Engineer: The target is the ribosome maturation factor RimM from Thermoanaerobacter sp.

Target sequence: MADYYNVGKVTSAHGIKGEVKVYPLTNVPERFYDLEYVWIFDDQQRPHKYDIEYVKIISKGVCVKLKGIDTRGDAEKLKGAFLKVDSQNALELEENEYFIKDLVGMKVYTEEGSFLGTLVEVLKTGANDVYVIKTEEREILIPAIKEVVKKVDVDNKVMVVHLLEGL

Starting minibinder: QNRSYFLYYPSKSRRIKDFMVRVLKEYDPNVEYEVHENGVSATLYDKEVAVKILEKIMEYAGYR

The predicted pose of the binder on its target:
Amino acid sequence: MADYYNVGKVTSAHGIKGEVKVYPLTNVPERFYDLEYVWIFDDQQRPHKYDIEYVKIISKGVCVKLKGIDTRGDAEKLKGAFLKVDSQNALELEENEYFIKDLVGMKVYTEEGSFLGTLVEVLKTGANDVYVIKTEEREILIPAIKEVVKKVDVDNKVMVVHLLEGL
Amino acid sequence: QNRSYFLYYPSKSRRIKDFMVRVLKEYDPNVEYEVHENGVSATLYDKEVAVKILEKIMEYAGYR
Repeated sequence: MADYYNVGKVTSAHGIKGEVKVYPLTNVPERFYDLEYVWIFDDQQRPHKYDIEYVKIISKGVCVKLKGIDTRGDAEKLKGAFLKVDSQNALELEENEYFIKDLVGMKVYTEEGSFLGTLVEVLKTGANDVYVIKTEEREILIPAIKEVVKKVDVDNKVMVVHLLEGL
Repeated sequence: QNRSYFLYYPSKSRRIKDFMVRVLKEYDPNVEYEVHENGVSATLYDKEVAVKILEKIMEYAGYR
């Protein structure tokens, strides 16, 4: 069974030549330069392959030109679509890089060992990312900085964070 | 009904904690917040605003 990994989500058309703005679903958007093609699934969940003509990194994401997507109208039809990679075109991750799909669903614990909640969303900013943790009572937003994120174990789906002392 | 979002930013720096409080109050003068020895926490009701506030604090603190 083929595995596909979300690497971005199309947020809008860019310009008039078919470019799309993409919200990266990894914490290293520069890896988009290494991609030769992506997959987009249609309404019937069938994968369609699109070669990448070029990528430009912008302040809050990437701008991508897909072969065959040549007008603003073509690009607008892709709004909301996920860009995916397969194992043959998988990005090689460096130490401390993570796919958002590997982060979402992690069990999050405090340094003291208490279960805090589940990581449900990673939000991109112009600085470090923000992690959203769903607890029984509320959603907690924390900066993805070393002072907060102490351990990330992708294989075991566990993250350890520093929060307020004494609750 | 109304979802709340709990922000936490760790810092022992009075300068950074004062900056966070100022940014929070500029958004909402009635914001619920607490200043701790090791950080500042707040409760907001708009996720996008909460993210923007954390972004501003990280930039002020020197993260990029």

Analyst: Nothing here is measured in a lab: the structures are computed, and each effect is judged by a prediction model's interface score.

Engineer: What does Y8→I do in the binder's first strand?

Analyst: It is predicted to improve binding. Tyrosine makes a backbone hydrogen bond with target L141 and rests against L163 and L164. Isoleucine keeps all that and adds target I140 and L167. A branched aliphatic side chain probably fits this hydrophobic patch better than a ring with a polar tip. This candidate becomes the template.

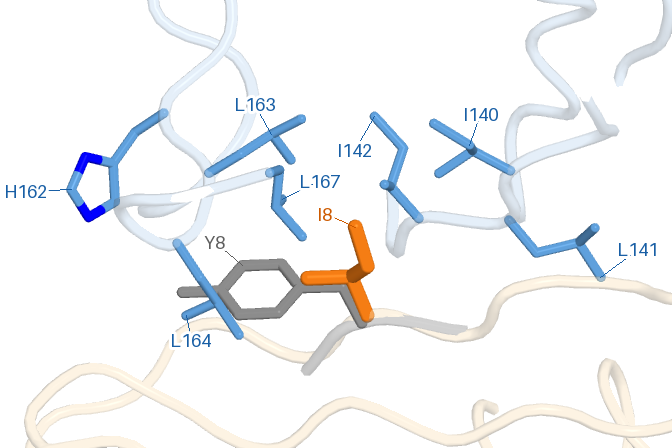
Y8→I near target I140, L141, L163, L164 and L167, with the old side chain gray, the new one orange and target residues blue. Throughout, dashed lines are the polar contacts of just the one model drawn; the text goes by what most predictions agree on, which may be fewer bonds.

Engineer: How about Y5→F + L7→F + V40→W + E55→K?

Analyst: Predicted binding is much weaker. The aromatic substitutions change little, apart from F7 leaning on target L141. In the second helix, K55 hydrogen-bonds to the backbone of target T125, where glutamate bonded to G126. Binder M58 also loses target A127, and Y63 its bond to E147. A disturbed fit along that target loop may contribute, but no substitution is isolated.

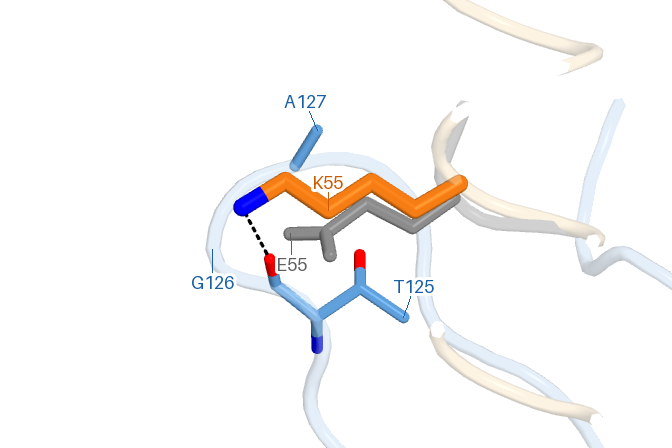
E55→K beside target T125, G126 and A127.

Engineer: And L54→Q + E55→D, both in that helix?

Analyst: The pair is inferior by the score. L54 lies against target V130 and L141; glutamine keeps V130, reaches P143 and hydrogen-bonds to the L141 backbone. The shorter D55 still touches target T125 but loses the bond to G126. Either that loss or a polar amide in hydrophobic surroundings could be the cost.

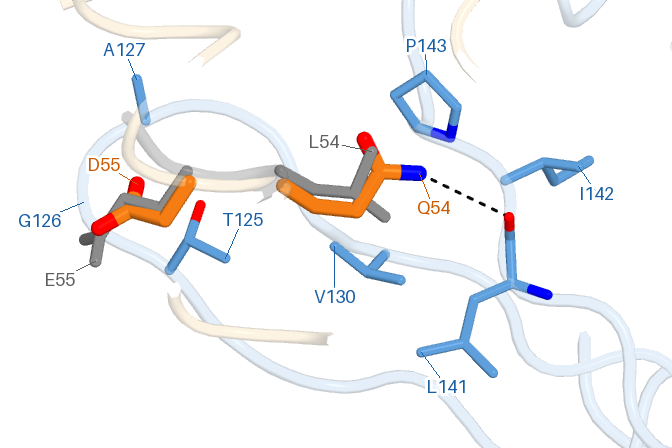
L54→Q + E55→D with target T125, G126, V130, L141 and P143.

Engineer: What comes of Y5→N + F6→W + E55→H + Y63→W?

Analyst: This is predicted to impair binding, and the pose shifts. N5 bonds to target R138 and E139, W6 gives up F6's backbone bonds, and binder L7 now pairs with E139, suggesting a slipped strand. H55 loses the bond to target G126, while W63 leaves N128 and reaches V148 and L164. Binder I8 also comes away from target I140, L163 and L164, a plausible reason for the decline.

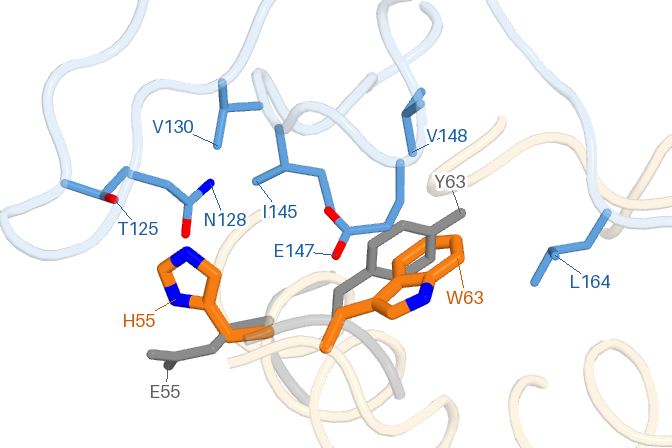
Y63→W + E55→H near target T125, N128, I145, E147 and V148, with the old binder laid onto the new pose.

Engineer: Where does L54→Y + Y63→S land?

Analyst: It is about level by the score, so the template stays. Y54 keeps leucine's contacts with target V130 and L141, adding P143 and a hydrogen bond to the L141 backbone. Near the binder's end, serine abandons Y63's contacts with target N128, I145 and E147. A gain may offset a loss, or both may matter little.

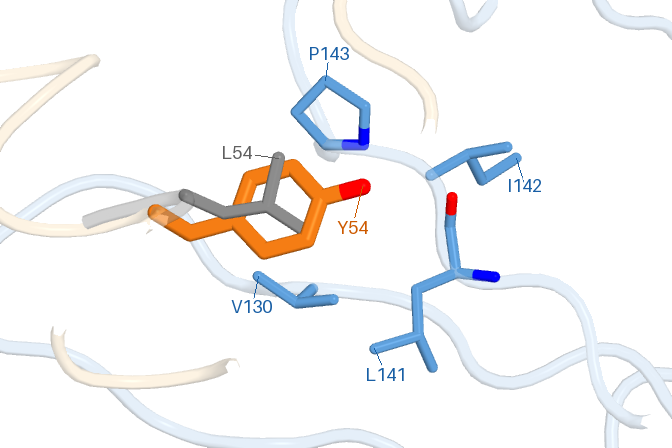
L54→Y among target V130, L141, I142 and P143.

Engineer: What about I8→Y + G39→I?

Analyst: That is far inferior by the score. Tyrosine hydrogen-bonds to the backbone of target H162 and L164, but loses isoleucine's packing against I140 and L164. In the third strand, I39 reaches target L167, while binder H36 loses L164. We already know the score prefers isoleucine at 8; replacing a flexible glycine with a branched residue may also strain the binder.

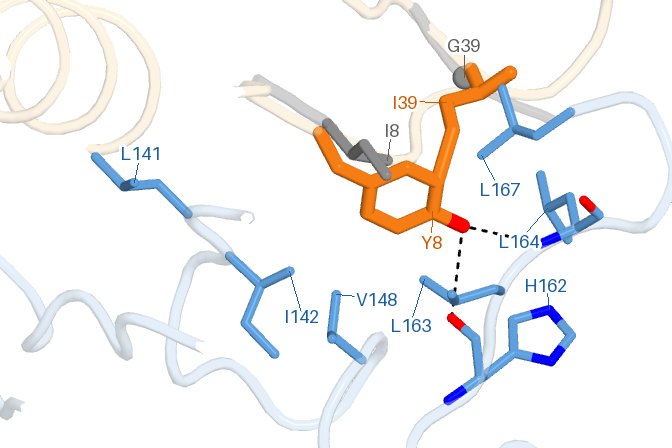
I8→Y + G39→I with target L141, H162, L163, L164 and L167.

Engineer: What happens with L7→K alone?

Analyst: Predicted binding is far weaker, and the binder has no reliable placement. L7 only grazes target L141, so lost contacts hardly explain this. The leucine may instead support the binder's fold or position its first strand, a job poorly suited to a charged lysine.

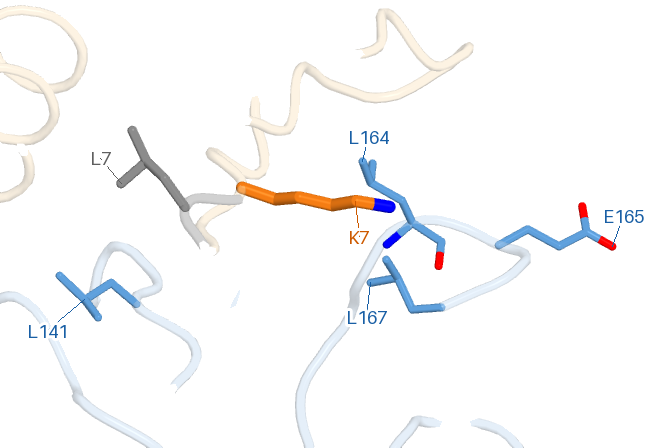
L7→K near target L141, L164, E165 and L167, with the variant laid onto the earlier design's pose.

Engineer: How does I8→V + K47→R + E55→Y + Y63→K compare?

Analyst: It is predicted to impair binding. The smaller V8 keeps its backbone bond, but of four hydrophobic target partners it retains only L163. R47 adds a salt bridge to target E139 while losing L123, Y55 trades the G126 bond for packing, and K63 forms a salt bridge with target E147 but leaves N128. The new charge pairs apparently cannot make up for the losses.

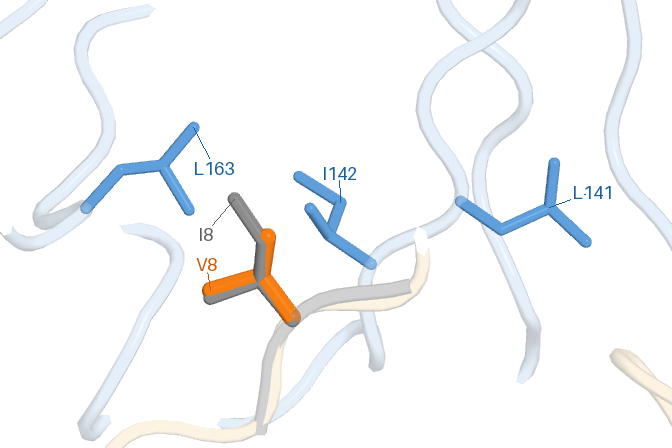
I8→V near target L141, I142 and L163, with the old binder laid onto the new pose.

Engineer: And F6→W + Y9→F + Y63→I + R64→M?

Analyst: Predicted binding is weaker. W6 and F9 reproduce the old contacts, so the visible losses are in the binder's tail. I63 keeps target I145 but drops N128 and the E147 bond, and M64 lacks arginine's hydrogen bond to the target A127 backbone. Those polar contacts may help, though their share is unresolved.

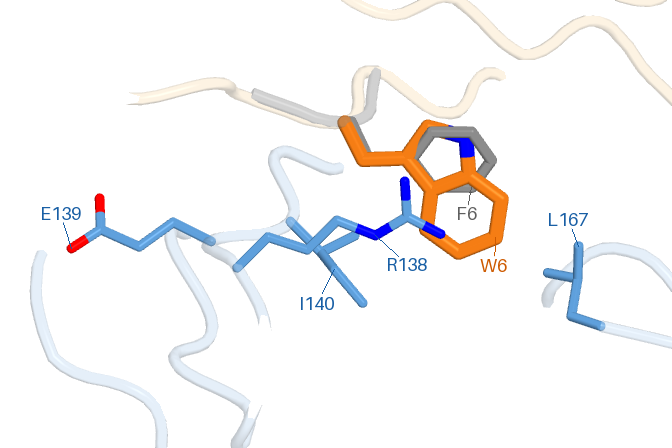
F6→W against target R138, E139, I140 and L167.

Engineer: What does N38→D + S41→H give?

Analyst: A candidate that is superior by the score. Both old residues merely brush target L164. In its loop, D38 now presses on L164 and hydrogen-bonds to the target E165 backbone, despite the like charges. H41, in the third strand, reaches target L167, and binder P10 gains L164. Fuller coverage of the target's C-terminal segment is the likely benefit, and both substitutions enter the template.

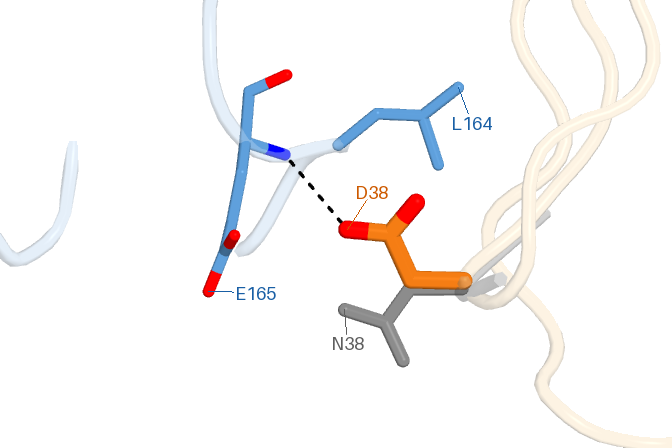
N38→D beside target L164 and E165.

Engineer: How does I8→L + Y9→V + K47→R + E59→I fare?

Analyst: It is inferior by the score. L8 stays in the hydrophobic patch, exchanging target I140 for I142 and L164. V9 loses tyrosine's contacts with target P143 and I145, and binder Y5 loses L141. R47 matches lysine's contacts, and position 59 remains peripheral. Poorer packing along the first strand is a reasonable suspect.

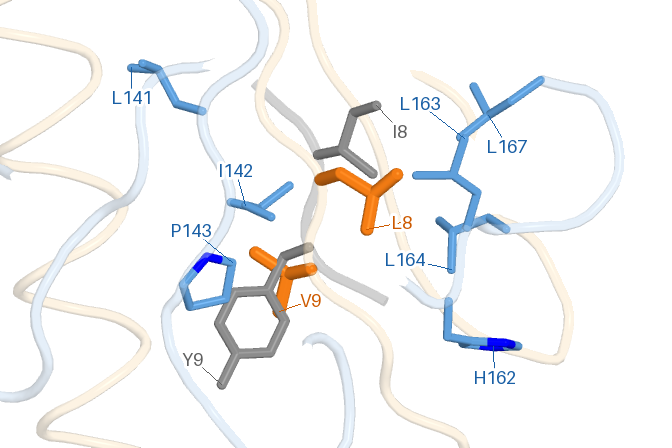
I8→L + Y9→V with target L141, I142, P143, L163, L164 and L167.

Engineer: What about H36→Y + H41→Y + E55→Q + R64→D?

Analyst: Predicted binding is much weaker. Both tyrosines gain contact with target L164, but Q55 loses the bond to G126, and D64 lets go of A127 entirely. Binder M58 also loses target A127, Y63 loses N128, and Y9 loses I145. Loosening around the target's G126 to N128 loop seems to outweigh the added packing.

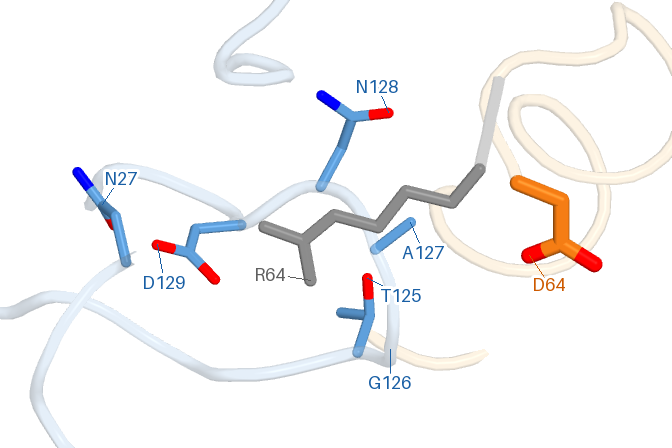
R64→D near target G126, A127, N128 and D129.

Engineer: And H36→Y + D38→N + H41→S + D46→S?

Analyst: This is predicted to impair binding. Y36 settles against target L164, but N38 lacks the bond to the E165 backbone and S41 no longer reaches L167. Neither residue at 46 holds a target contact. The result fits the earlier benefit of D38 and H41 together, without separating them.

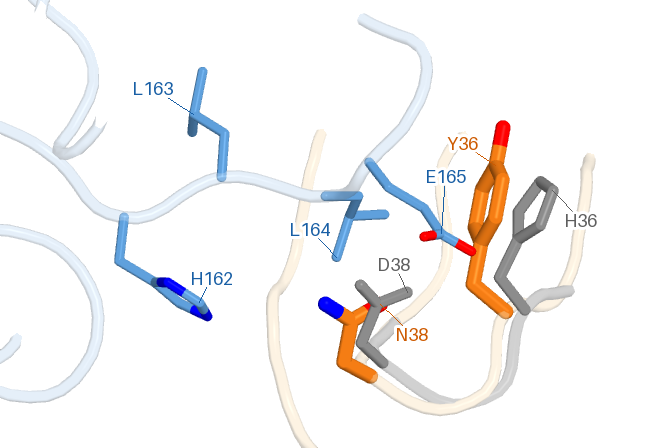
D38→N + H36→Y near target L163, L164 and E165.

Engineer: What is the effect of Y5→L + D38→Y + E59→R + Y63→F?

Analyst: The candidate is far inferior by the score. L5 keeps target L141 but loses E139, and Y38 touches E165 without aspartate's backbone bond or L164 contact. F63 packs as tyrosine does, but has no hydroxyl for target E147. R59 gains a bond to the target G126 backbone, apparently too little against these scattered losses.

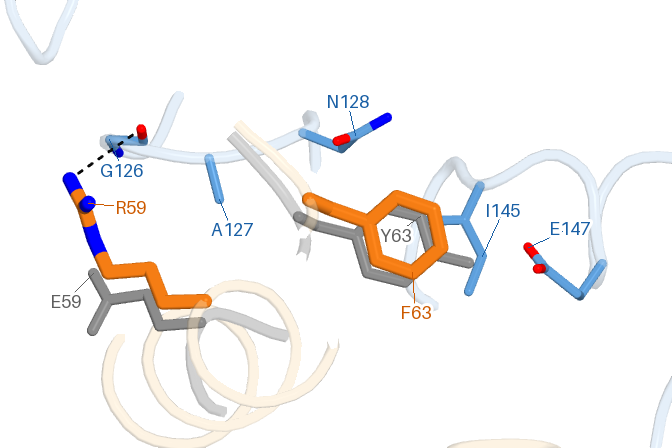
Y63→F + E59→R with target G126, A127, N128, I145 and E147.

Engineer: What does H36→K do on its own?

Analyst: Predicted binding is essentially unchanged. In the second strand, histidine only skims target L164, whereas lysine hydrogen-bonds to the E165 backbone. Binder P10 meanwhile loses target L163. The new bond brings no clear net benefit, and the template keeps H36.

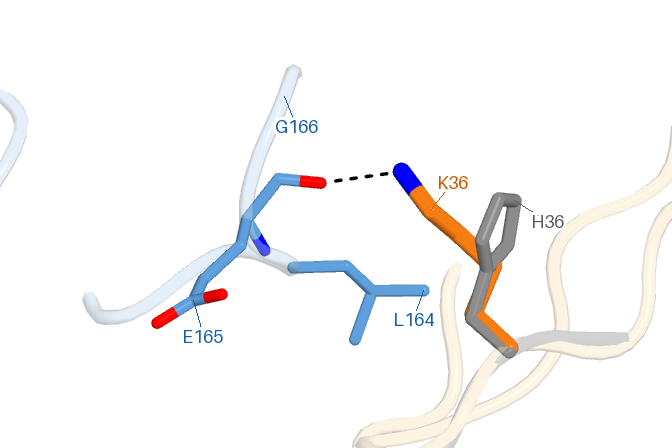
H36→K near target L164, E165 and G166, with the old binder laid onto the new pose.

Engineer: How about E55→I + M58→Q?

Analyst: Predicted binding is weaker. I55 touches target T125 but cannot make glutamate's bond to G126. Q58 gains a bond to the target N128 backbone while giving up methionine's contacts with P143 and I145. Binder Y9 and P10 lose contacts too. Each substitution seems to have the less suitable chemistry for its spot, though either could dominate.

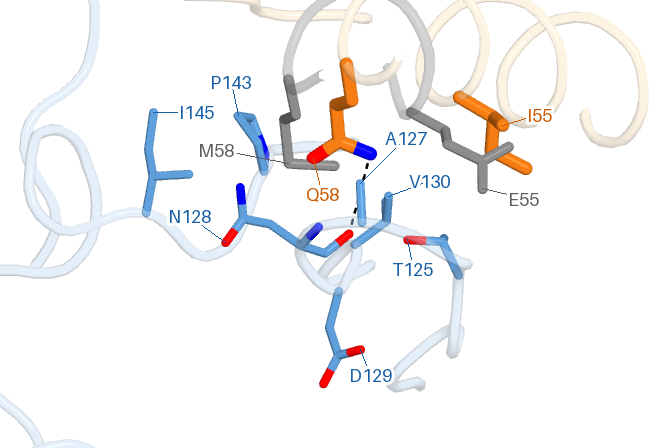
M58→Q + E55→I with target T125, A127, N128, P143 and I145.

Engineer: And I16→E + H36→K + V51→T + E59→I?

Analyst: That is predicted to improve binding. K36 packs against target L164 and bonds to the E165 backbone, although this substitution was neutral alone. T51 touches target L123 as valine does, I59 barely reaches A127, and position 16 in the first helix has no steady target contact before or after. Binder Y9 and M58 even lose target I145, so the contacts do not explain the gain. All four substitutions join the template.

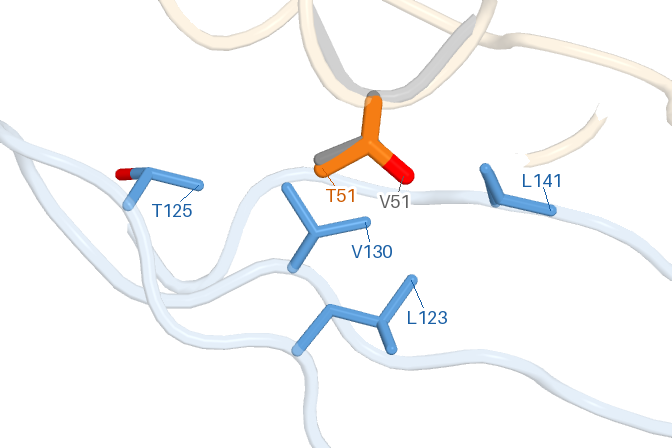
V51→T near target L123, T125, V130 and L141.

Engineer: What about R14→K?

Analyst: The score shows no real difference. This first-helix position keeps its positive charge, and neither side chain holds a target contact. The template retains R14.

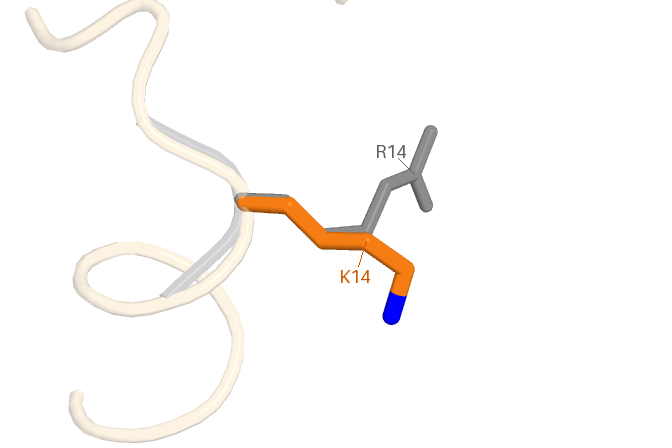
R14→K, with no target residue close enough to be drawn.

Engineer: Which design is best overall?

Analyst: The template carrying Y8→I + I16→E + H36→K + N38→D + S41→H + V51→T + E59→I. It is far superior to the start by the score, and its interface is predicted with confidence.

Final sequence: QNRSYFLIYPSKSRREKDFMVRVLKEYDPNVEYEVKEDGVHATLYDKEVATKILEKIMIYAGYR

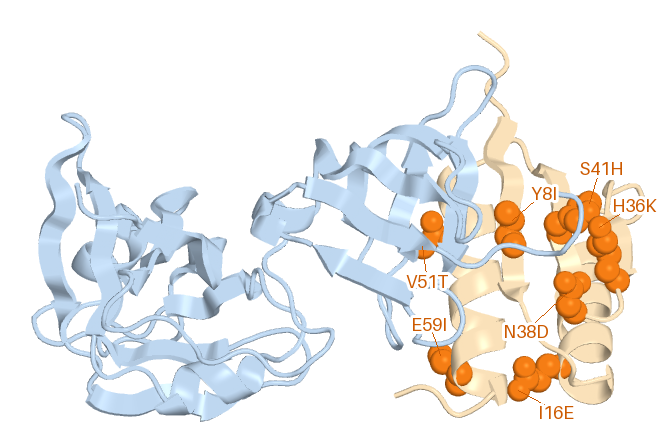
The final complex, with the target pale blue, the binder pale orange and side chains that differ from the start shown as orange spheres.

Engineer: So what does this target want from a binder?

Analyst: The predictions favor a strand paired with target E139 and L141 through the backbones of binder F6 and I8, flanked by aromatic Y5 and Y9. At 8, isoleucine beats tyrosine in a direct comparison, covering target I140, L163, L164 and L167. Binder D38 and H41, favored as a pair, extend that coverage, with D38 and K36 bonding to the target E165 backbone.

Along the second helix, the favored design pairs K47 with target E121, sets nonpolar L54 against V130 and L141, and lays M58 on A127, N128 and P143. Binder E55 bonds to the target G126 backbone; every candidate replacing it loses that bond and is inferior by the score, though always with other substitutions present. Binder Y63 and R64 add tail contacts, but Y63 can go when tyrosine occupies 54.

The predictions argue against lysine at binder position 7, even though the leucine there hardly meets the target. More tentatively, they disfavor shrinking 8 or 9 to valine, and giving up hydrophobic packing merely to add a hydrogen bond or salt bridge.